# An Acidic Loop and Its Greasy Neighbor: Reshaping a Nanobody Interface

The most distinctive feature of this site is an aspartate at the end of a helix, where the chain turns into a short acidic loop. It belongs to the target, a dinitrogenase iron-molybdenum cofactor biosynthesis domain-containing protein from *Methanobacterium*. The binder is a nanobody, a single antibody domain that grips its target mainly through three loops, CDR1, CDR2 and CDR3. Every structure and every binding outcome below was computed, not measured, so "better" and "worse" are predictions and nothing more.

Target sequence: MGDDQIKNILFPTEDEMGLNSPICPHFGKTPYLTLLKVEDDIIMDLKVFETQGRHAGGHATAAEVVLINDGDVVICGNLGGKAVEILGNGGVQVFSGANGTVSQAFHQWKNEDLKPGSLEPCTEGHH

Starting nanobody sequence: QVQLQESGGGLEQAGDSLRLSCAASGLTLGDYSMGWFRQAPGKEREFVAYIRYNKGNTYYTNSVKGRFTISRDNAKNTVYLQMNSLKPEDTAVYYCARRDPDIPITSFSEFAYWGQGTQVTVSS

Predicted complex (target, then binder):
Amino acid sequence: MGDDQIKNILFPTEDEMGLNSPICPHFGKTPYLTLLKVEDDIIMDLKVFETQGRHAGGHATAAEVVLINDGDVVICGNLGGKAVEILGNGGVQVFSGANGTVSQAFHQWKNEDLKPGSLEPCTEGHH
Amino acid sequence: QVQLQESGGGLEQAGDSLRLSCAASGLTLGDYSMGWFRQAPGKEREFVAYIRYNKGNTYYTNSVKGRFTISRDNAKNTVYLQMNSLKPEDTAVYYCARRDPDIPITSFSEFAYWGQGTQVTVSS
């Protein structure tokens, strides 16, 4: 029994209020990511990341931050084609169309009320 | 203290292949997500490849996709970077690094423990 049943679930969020944080509708411009460590549908830990804060040296996109923190699942409102590609290549499952708070989005995900993201990349327009 | 040690660098011709190794004493590398990074002269260190602990999912920077492969051999406690179809722009010092799984990071530069590096030089 071990880490195989633990999932790292990340949410783009507007602030750092944990389960009460509103989902940021735009994954790529999210100011924060909220990580839930979940085992058997039970939240075991919660951490919040500032994704656009000041850091020494280079920076990573929100999708890359998910990867380097060992994300398993992303639950979000909308995300662009590049983010879908990065997350998919890293083995991260994406669920889109979430709204409300982290707690509400997590509930939606547990109840299978969200569809897996499979958005086609944007064409000419803005991503 | 745990020390990561890269090996396998050298002078190659464009189109050649080379395999880098990252070994450690004092820890089981398979318990950690690992990365390969490189630094060309006068440039900042850049991300190359990542392998996740446990599940082994991988991720690559675009310039090496299809040419480089990160892998792990738990029996030898070693992480590899197989570099095929080498190009002069792959010339750099290559580093392996691991992150601390208990510390969230927001940038590739925040990986915790780094090796000393191994030089790869690719001539045209």
């Amino acid at each position: 029994m071990g880490d195989d049943q633990i999932k790292n679930i990340l949410f783009p969020t507007e602030d750092e209020m944990g389960l009460n944080s509103p989902i940021c509708p735009h994954f790529g411009k999210t100011p924060y990511l909220t990580l839930l460590k979940v085992e058997d549908d039970i939240i075991m830990d919660l951490k919040v990341f500032e994704t656009q804060g000041r850091h020494a040296g280079g920076h990573a996109t929100a999708a890359e931050v998910v990867l380097i923190n060992d994300g398993d699942v992303v639950i979000c409102g909308n995300l662009g084609g590049k983010a879908v590609e990065i997350l998919g290549n890293g083995g991260v499952q994406v669920f889109s169309g979430a709204n409300g708070t982290v707690s509400q989005a997590f509930h939606q995900w547990k109840n299978e009320d969200l569809k897996p993201g499979s958005l086609e990349p944007c064409t000419e327009g803005h991503h | 203290q745990v020390q990561l040690q890269e090996s396998g660098g050298g002078l190659e011709q464009a189109g050649d292949s080379l395999r880098l190794s990252c070994a450690a004493s004092g820890l089981t590398l398979g318990d950690y997500s690992m990365g390969w990074f490189r630094q060309a002269p006068g440039k900042e260190r850049e991300f190359v490849a990542y392998i996740r602990y446990n599940k082994g999912n991988t991720y690559y920077t675009n310039s090496v996709k299809g040419r480089f492969t990160i892998s792990r051999d738990n029996a030898k406690n070693t992480v590899y970077l197989q570099m095929n179809s080498l190009k002069p722009e792959d010339t750099a010092v290559y580093y392996c690094a691991r992150r601390d799984p208990d510390i969230p990071i927001t940038s590739f530069s925040e990986f915790a423990y780094w090796g000393q590096g191994t030089q790869v030089t690719v001539s045209s």

Residue numbers simply count along each chain, without an antibody numbering scheme.

The aspartate is target residue D70, followed by G71 and D72. In the starting model, binder residue R52 formed salt bridges and hydrogen bonds around this loop, K55 paired with D72, and R99 paired with D70. Binder S33 and Y50 also hydrogen-bonded to D70. Beside the acidic loop lies a nonpolar patch that includes target residues L67 and I68, covered by binder residues such as I105, F108 and F111. A good binder must satisfy both surfaces at once. Each mutant below carried one swap, made on the current lead, which at first was the starting design.

## N57L

Carrying N57L, the binder was predicted to bind about as well as the current lead. N57 sits in CDR2, where the asparagine made only light contact with target residues G90 and G91. Leucine rested more fully against both glycines, while R99 elsewhere lost its contact with I68. The asparagine had little to lose here, which may be why the exchange was neutral. The starting design stayed the lead.

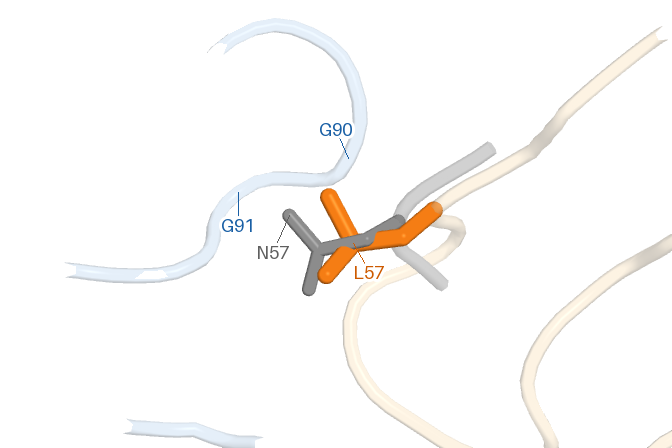
Close-up of N57L near target residues G90 and G91, with the old side chain in gray, the new one in orange and the target's residues in blue. Here and below, any dashes link polar atoms that lie close in one sampled model; the text counts only contacts that most of the models share.

## I103L

For the I103L mutant, we'd expect binding on par with the current lead's. I103, in CDR3, only grazed target residue N69, and leucine did the same. These side chains are alike in size and greasiness, so a small effect is unsurprising. Y53 gained contact with D3 and N57 gained a hydrogen bond to the backbone of G90, but neither came with a predicted improvement. The lead did not change.

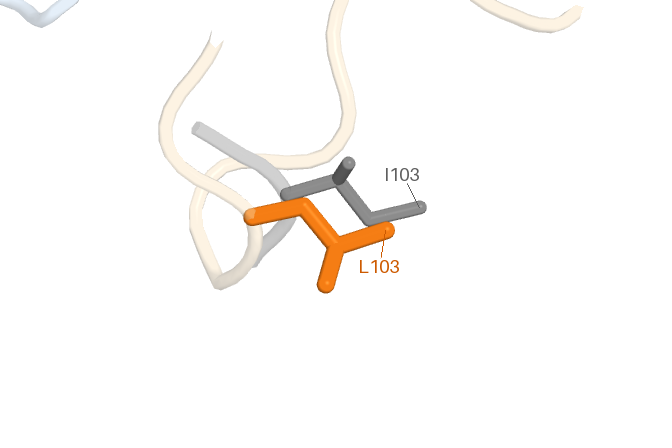
Close-up of I103L, where no target residue lies close enough to be drawn.

## F108R

What was modeled in this case was F108R, and it appeared to impair predicted binding severely. In the lead, the CDR3 phenylalanine lay against target residues A60, E64 and I68. With arginine there, the model could not settle on a trustworthy arrangement, so no new contacts can be read. A likely reason is that a charged side chain replaced a nonpolar aromatic ring that had been covering A60 and I68. The mutant was set aside.

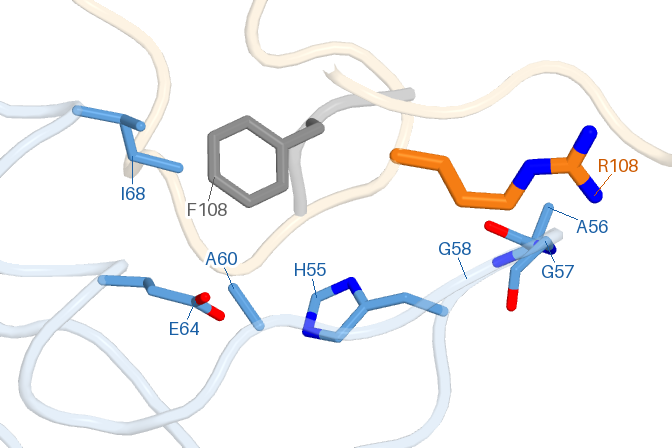
Close-up of F108R laid onto the earlier design's pose, with target residues H55, A56, G57, G58, A60, E64 and I68.

## S33D

Under S33D, predicted affinity for the target went down sharply. S33, in CDR1, was a small, neutral residue hydrogen-bonded to target residue D70. The aspartate mutant gave no reliable pose, so its contacts are unknown. The swap would bring a negative charge toward an aspartate that is itself negative, and repulsion between them is a plausible part of the problem. Serine was retained.

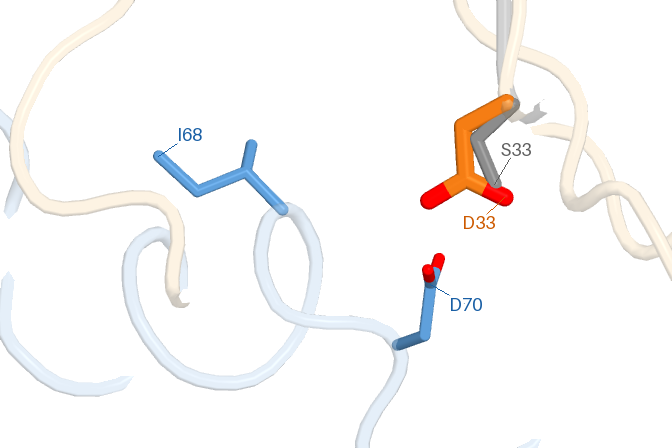
Close-up of S33D laid onto the earlier design's pose, with target residues I68 and D70.

## T106W

Quick pass on T106W: the swap seemed to hurt predicted binding. T106, in CDR3, rested against target residue F49, and the tryptophan still did. Elsewhere, R99 lost its contact with I68, and F108 lost its contact with E64. The much larger side chain may have fitted poorly, disturbing its neighbors without adding a new partner. The lead kept its threonine.

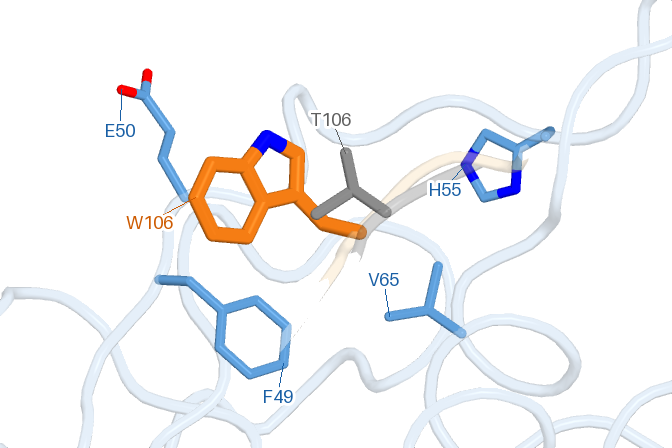
Close-up of T106W near target residues F49, E50, H55 and V65.

## N54H

Carrying N54H, the binder was predicted to bind much like the current lead. N54 is in CDR2 at the edge of the interface, where it brushed target residue D3. Histidine reached G2 as well, but both contacts remained light. R99 also came to rest against N69. With so little contact before or after, the side chain probably mattered little. The starting design remained the lead.

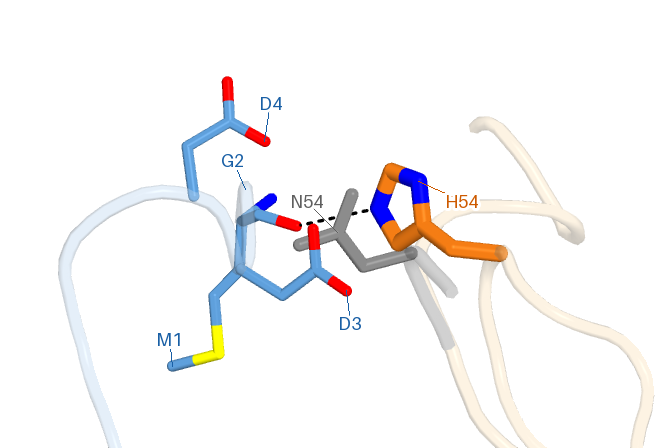
Close-up of N54H near target residues M1, G2, D3 and D4.

## Y50F

For the Y50F mutant, we'd expect binding to be stronger than the current lead's. This swap removes only the hydroxyl group from a CDR2 tyrosine. With it went hydrogen bonds to D70 and to the backbone of L67. The phenylalanine ring kept its contact with I68 and gained one with L67.

A fully nonpolar ring may simply suit these two nonpolar residues better. Other contacts shifted too, so the ring may not explain everything: K55 gained a hydrogen bond to the backbone of G91, N57 gained one to the backbone of N89, and R99 moved from I68 to N69. Y50F was carried forward as the current lead.

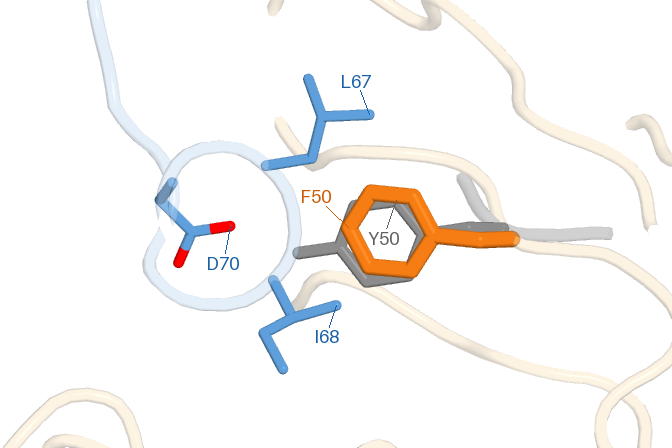
Close-up of Y50F near target residues L67, I68 and D70.

## N57A

What was modeled next was N57A, and it appeared to impair predicted binding. In the Y50F lead, N57 did more than it had at the start: its side chain hydrogen-bonded to the backbone of N89 and lay against G90 and G91. Alanine kept only the contact with G90, and R52 lost its hydrogen bond to the backbone of D70. Alanine's side chain cannot form hydrogen bonds, which probably accounts for some of the loss. The Y50F design stayed in place.

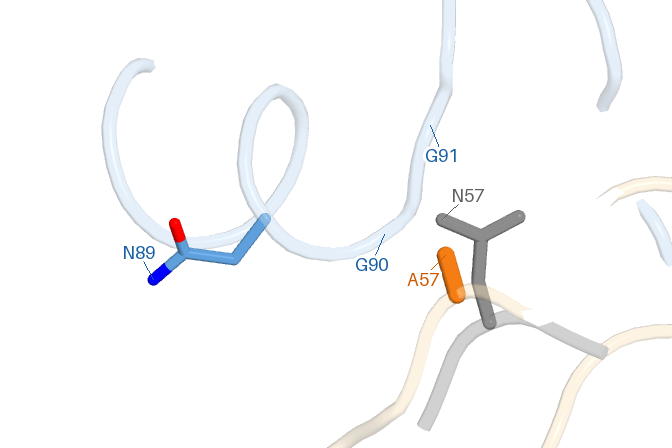
Close-up of N57A near target residues N89, G90 and G91.

## I105V

Under I105V, predicted affinity for the target held steady. I105, in CDR3, lay against I68 while its own backbone hydrogen-bonded to N69. Valine preserved both interactions, and R99 gained a hydrogen bond to the backbone of N69. Valine is slightly smaller but just as nonpolar, which fits the neutral result. The lead was unchanged.

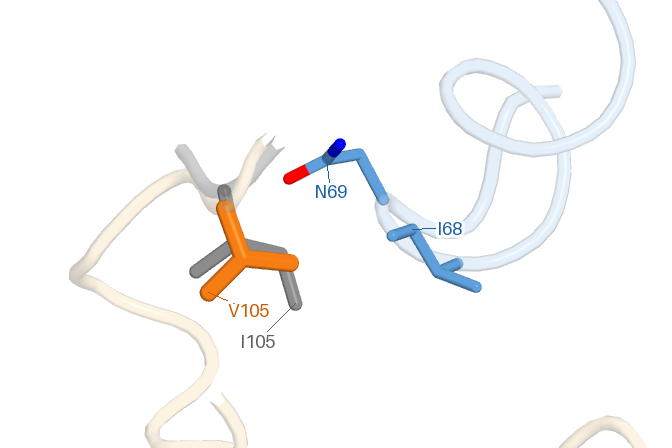
Close-up of I105V near target residues I68 and N69.

## S107D

Quick pass on S107D: the swap seemed to help predicted binding. In the lead, the CDR3 serine made only passing contact with target residues A60 and I68. The aspartate settled against H59, and its side chain hydrogen-bonded to the backbone of A60. A longer, more polar side chain seems to have found a partner that serine did not reach. The current lead became Y50F/S107D.

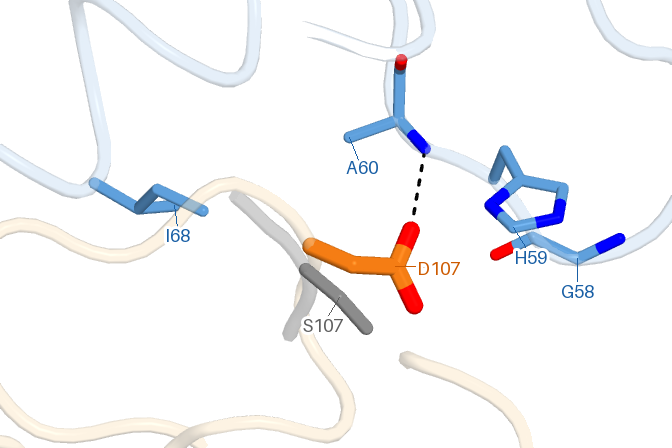
Close-up of S107D near target residues G58, H59, A60 and I68.

## D107E

Carrying D107E, the binder was predicted to perform about as well as the current lead. Glutamate kept the contact with H59 and the hydrogen bond to the backbone of A60, and added a hydrogen bond to H59 itself. The shared acidic group may be what counts, since the extra bond brought no predicted gain. Aspartate stayed in the lead.

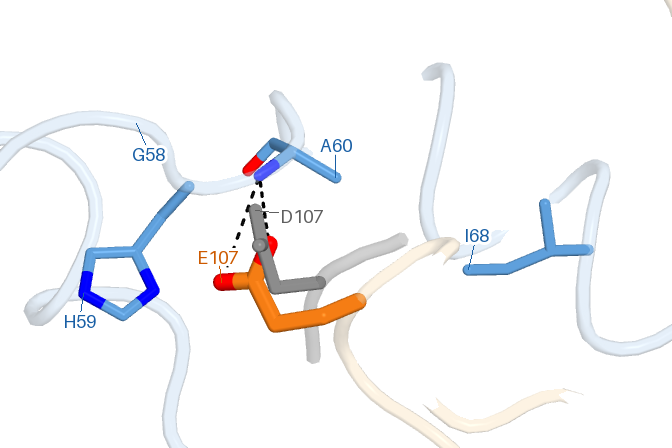
Close-up of D107E near target residues G58, H59, A60 and I68.

## T106W on the Y50F/S107D Lead

For the T106W mutant in this new setting, we'd expect binding to be weaker than the current lead's. Threonine again rested against F49. Tryptophan touched F49 and H55 and hydrogen-bonded to the backbone of E50, so it gained contacts locally. Meanwhile, R52 lost a hydrogen bond to the backbone of G90, and F108 lost its contact with A60. The bulk of tryptophan may have cost more around it than it gained. Y50F/S107D remained the lead.

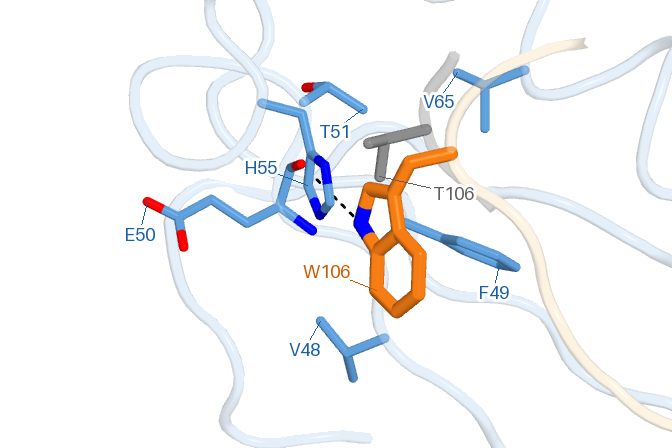
Close-up of T106W on the Y50F/S107D design near target residues V48, F49, E50, T51, H55 and V65.

## T106A

What was modeled here was T106A, and it appeared to enhance predicted binding. Alanine gave up threonine's firmer contact with F49 for light touches on F49, E50, T51, Q52, A60 and V65. The contacts alone do not explain the gain, but a smaller side chain may fit more easily in this spot. The swap was kept, making Y50F/S107D/T106A the current lead.

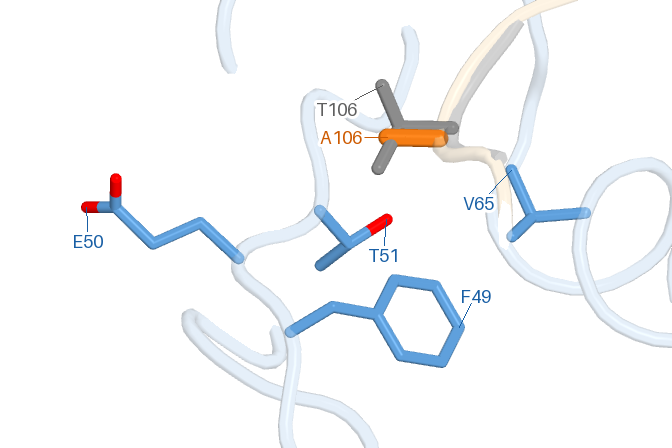
Close-up of T106A near target residues F49, E50, T51 and V65.

## S33E

Under S33E, predicted affinity for the target fell steeply. The hydrogen bond from S33 to D70 was gone, and the glutamate sat against D70 with the same negative charge. R52 shifted, gaining a salt bridge with D70 and a hydrogen bond to the backbone of G91 but losing its packing against D70. Y53 also lost its contact with D70, and N57 its hydrogen bond to the backbone of N89. Repulsion between like charges probably contributed. The lead kept serine.

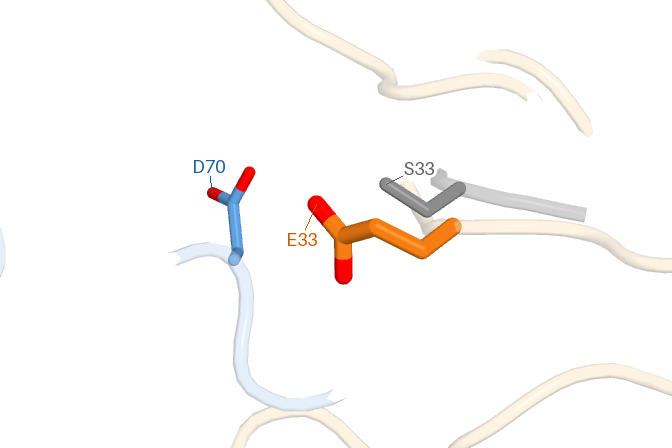
Close-up of S33E near target residue D70.

## S33K

Quick pass on S33K: the swap seemed to hurt predicted binding badly. On charge alone this looks puzzling, because lysine formed a salt bridge with D70. Yet R52 and Y53 lost their packing against D70, and K55 lost its hydrogen bond to the backbone of G91, even as R52 gained a salt bridge with D70 and a hydrogen bond to the backbone of G91. A long side chain may be too large for this position, whatever its charge. The lead stood.

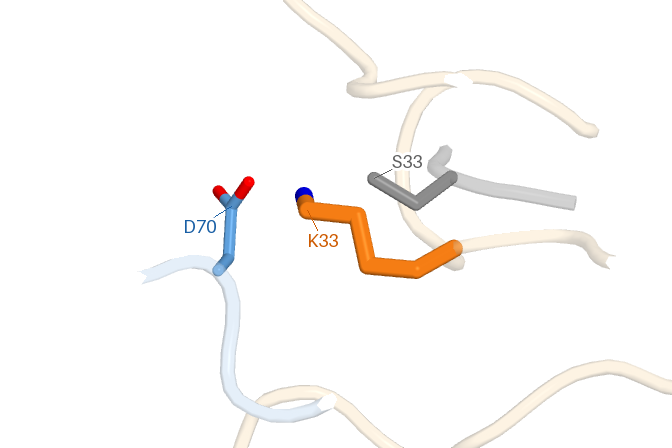
Close-up of S33K near target residue D70.

## R52F

Carrying R52F, the binder was predicted to bind worse than the current lead. R52, in CDR2, held a salt bridge with D72, lay against D70, and hydrogen-bonded to the backbone of D70, G71 and G90. Phenylalanine kept none of this polar network and rested against L67 and G90 instead. A neutral ring cannot replace a positive charge beside an acidic loop, which likely explains the loss. Arginine stayed.

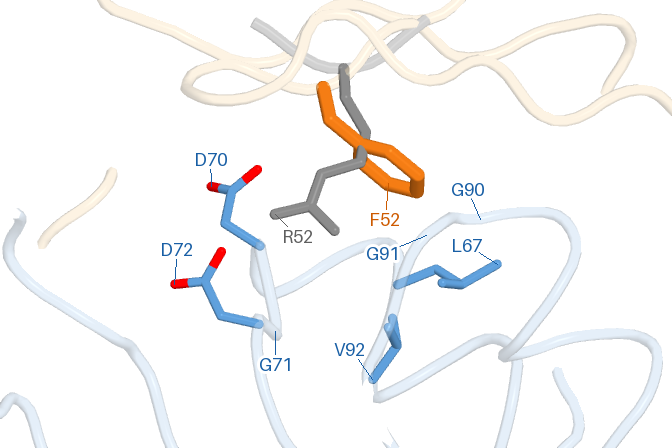
Close-up of R52F near target residues L67, D70, G71, D72, G90, G91 and V92.

## The Best Design

The overall best was Y50F/S107D/T106A, predicted to bind far better than the starting design.

Best nanobody sequence: QVQLQESGGGLEQAGDSLRLSCAASGLTLGDYSMGWFRQAPGKEREFVAFIRYNKGNTYYTNSVKGRFTISRDNAKNTVYLQMNSLKPEDTAVYYCARRDPDIPIADFSEFAYWGQGTQVTVSS

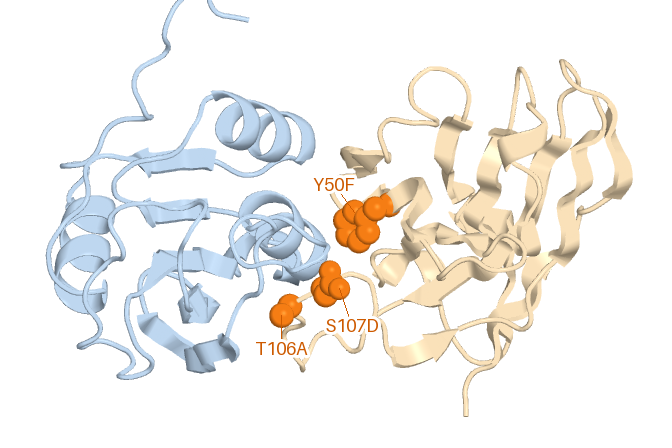
The whole final complex, with the target in pale blue, the binder in pale orange and the side chains that differ from the start as orange spheres.

## What This Target Wants from a Binder

The predictions favor a binder that meets the acidic loop with positive charge and the neighboring patch with nonpolar side chains. At position 52, arginine serves D70, G71 and D72, and an aromatic replacement was costly. K55 and R99 appear to support the same loop, though neither was tested by a swap.

Position 33 favors a small, neutral serine. Aspartate, glutamate and lysine all did far worse there, so neither matching nor opposing the charge of D70 was enough.

Against L67 and I68, position 50 favors phenylalanine over tyrosine, although other contacts changed along with that swap. Position 108 favors an aromatic, nonpolar residue over arginine, and position 105 accepts either isoleucine or valine.

Position 107 favors an acidic side chain that can reach H59 and the backbone of A60, with aspartate and glutamate about equal. Position 106 favors something small: alanine did better than threonine, and tryptophan did worse on both designs that carried it.

Position 57 depends on its surroundings. Leucine was neutral in the starting design, but after Y50F the asparagine was worth keeping over alanine.

The main things to avoid are charge at position 33, bulk at position 106, arginine at position 108 and the loss of R52. Extra contacts are no guarantee either, since some mutants gained them and were still predicted to bind no better, or worse.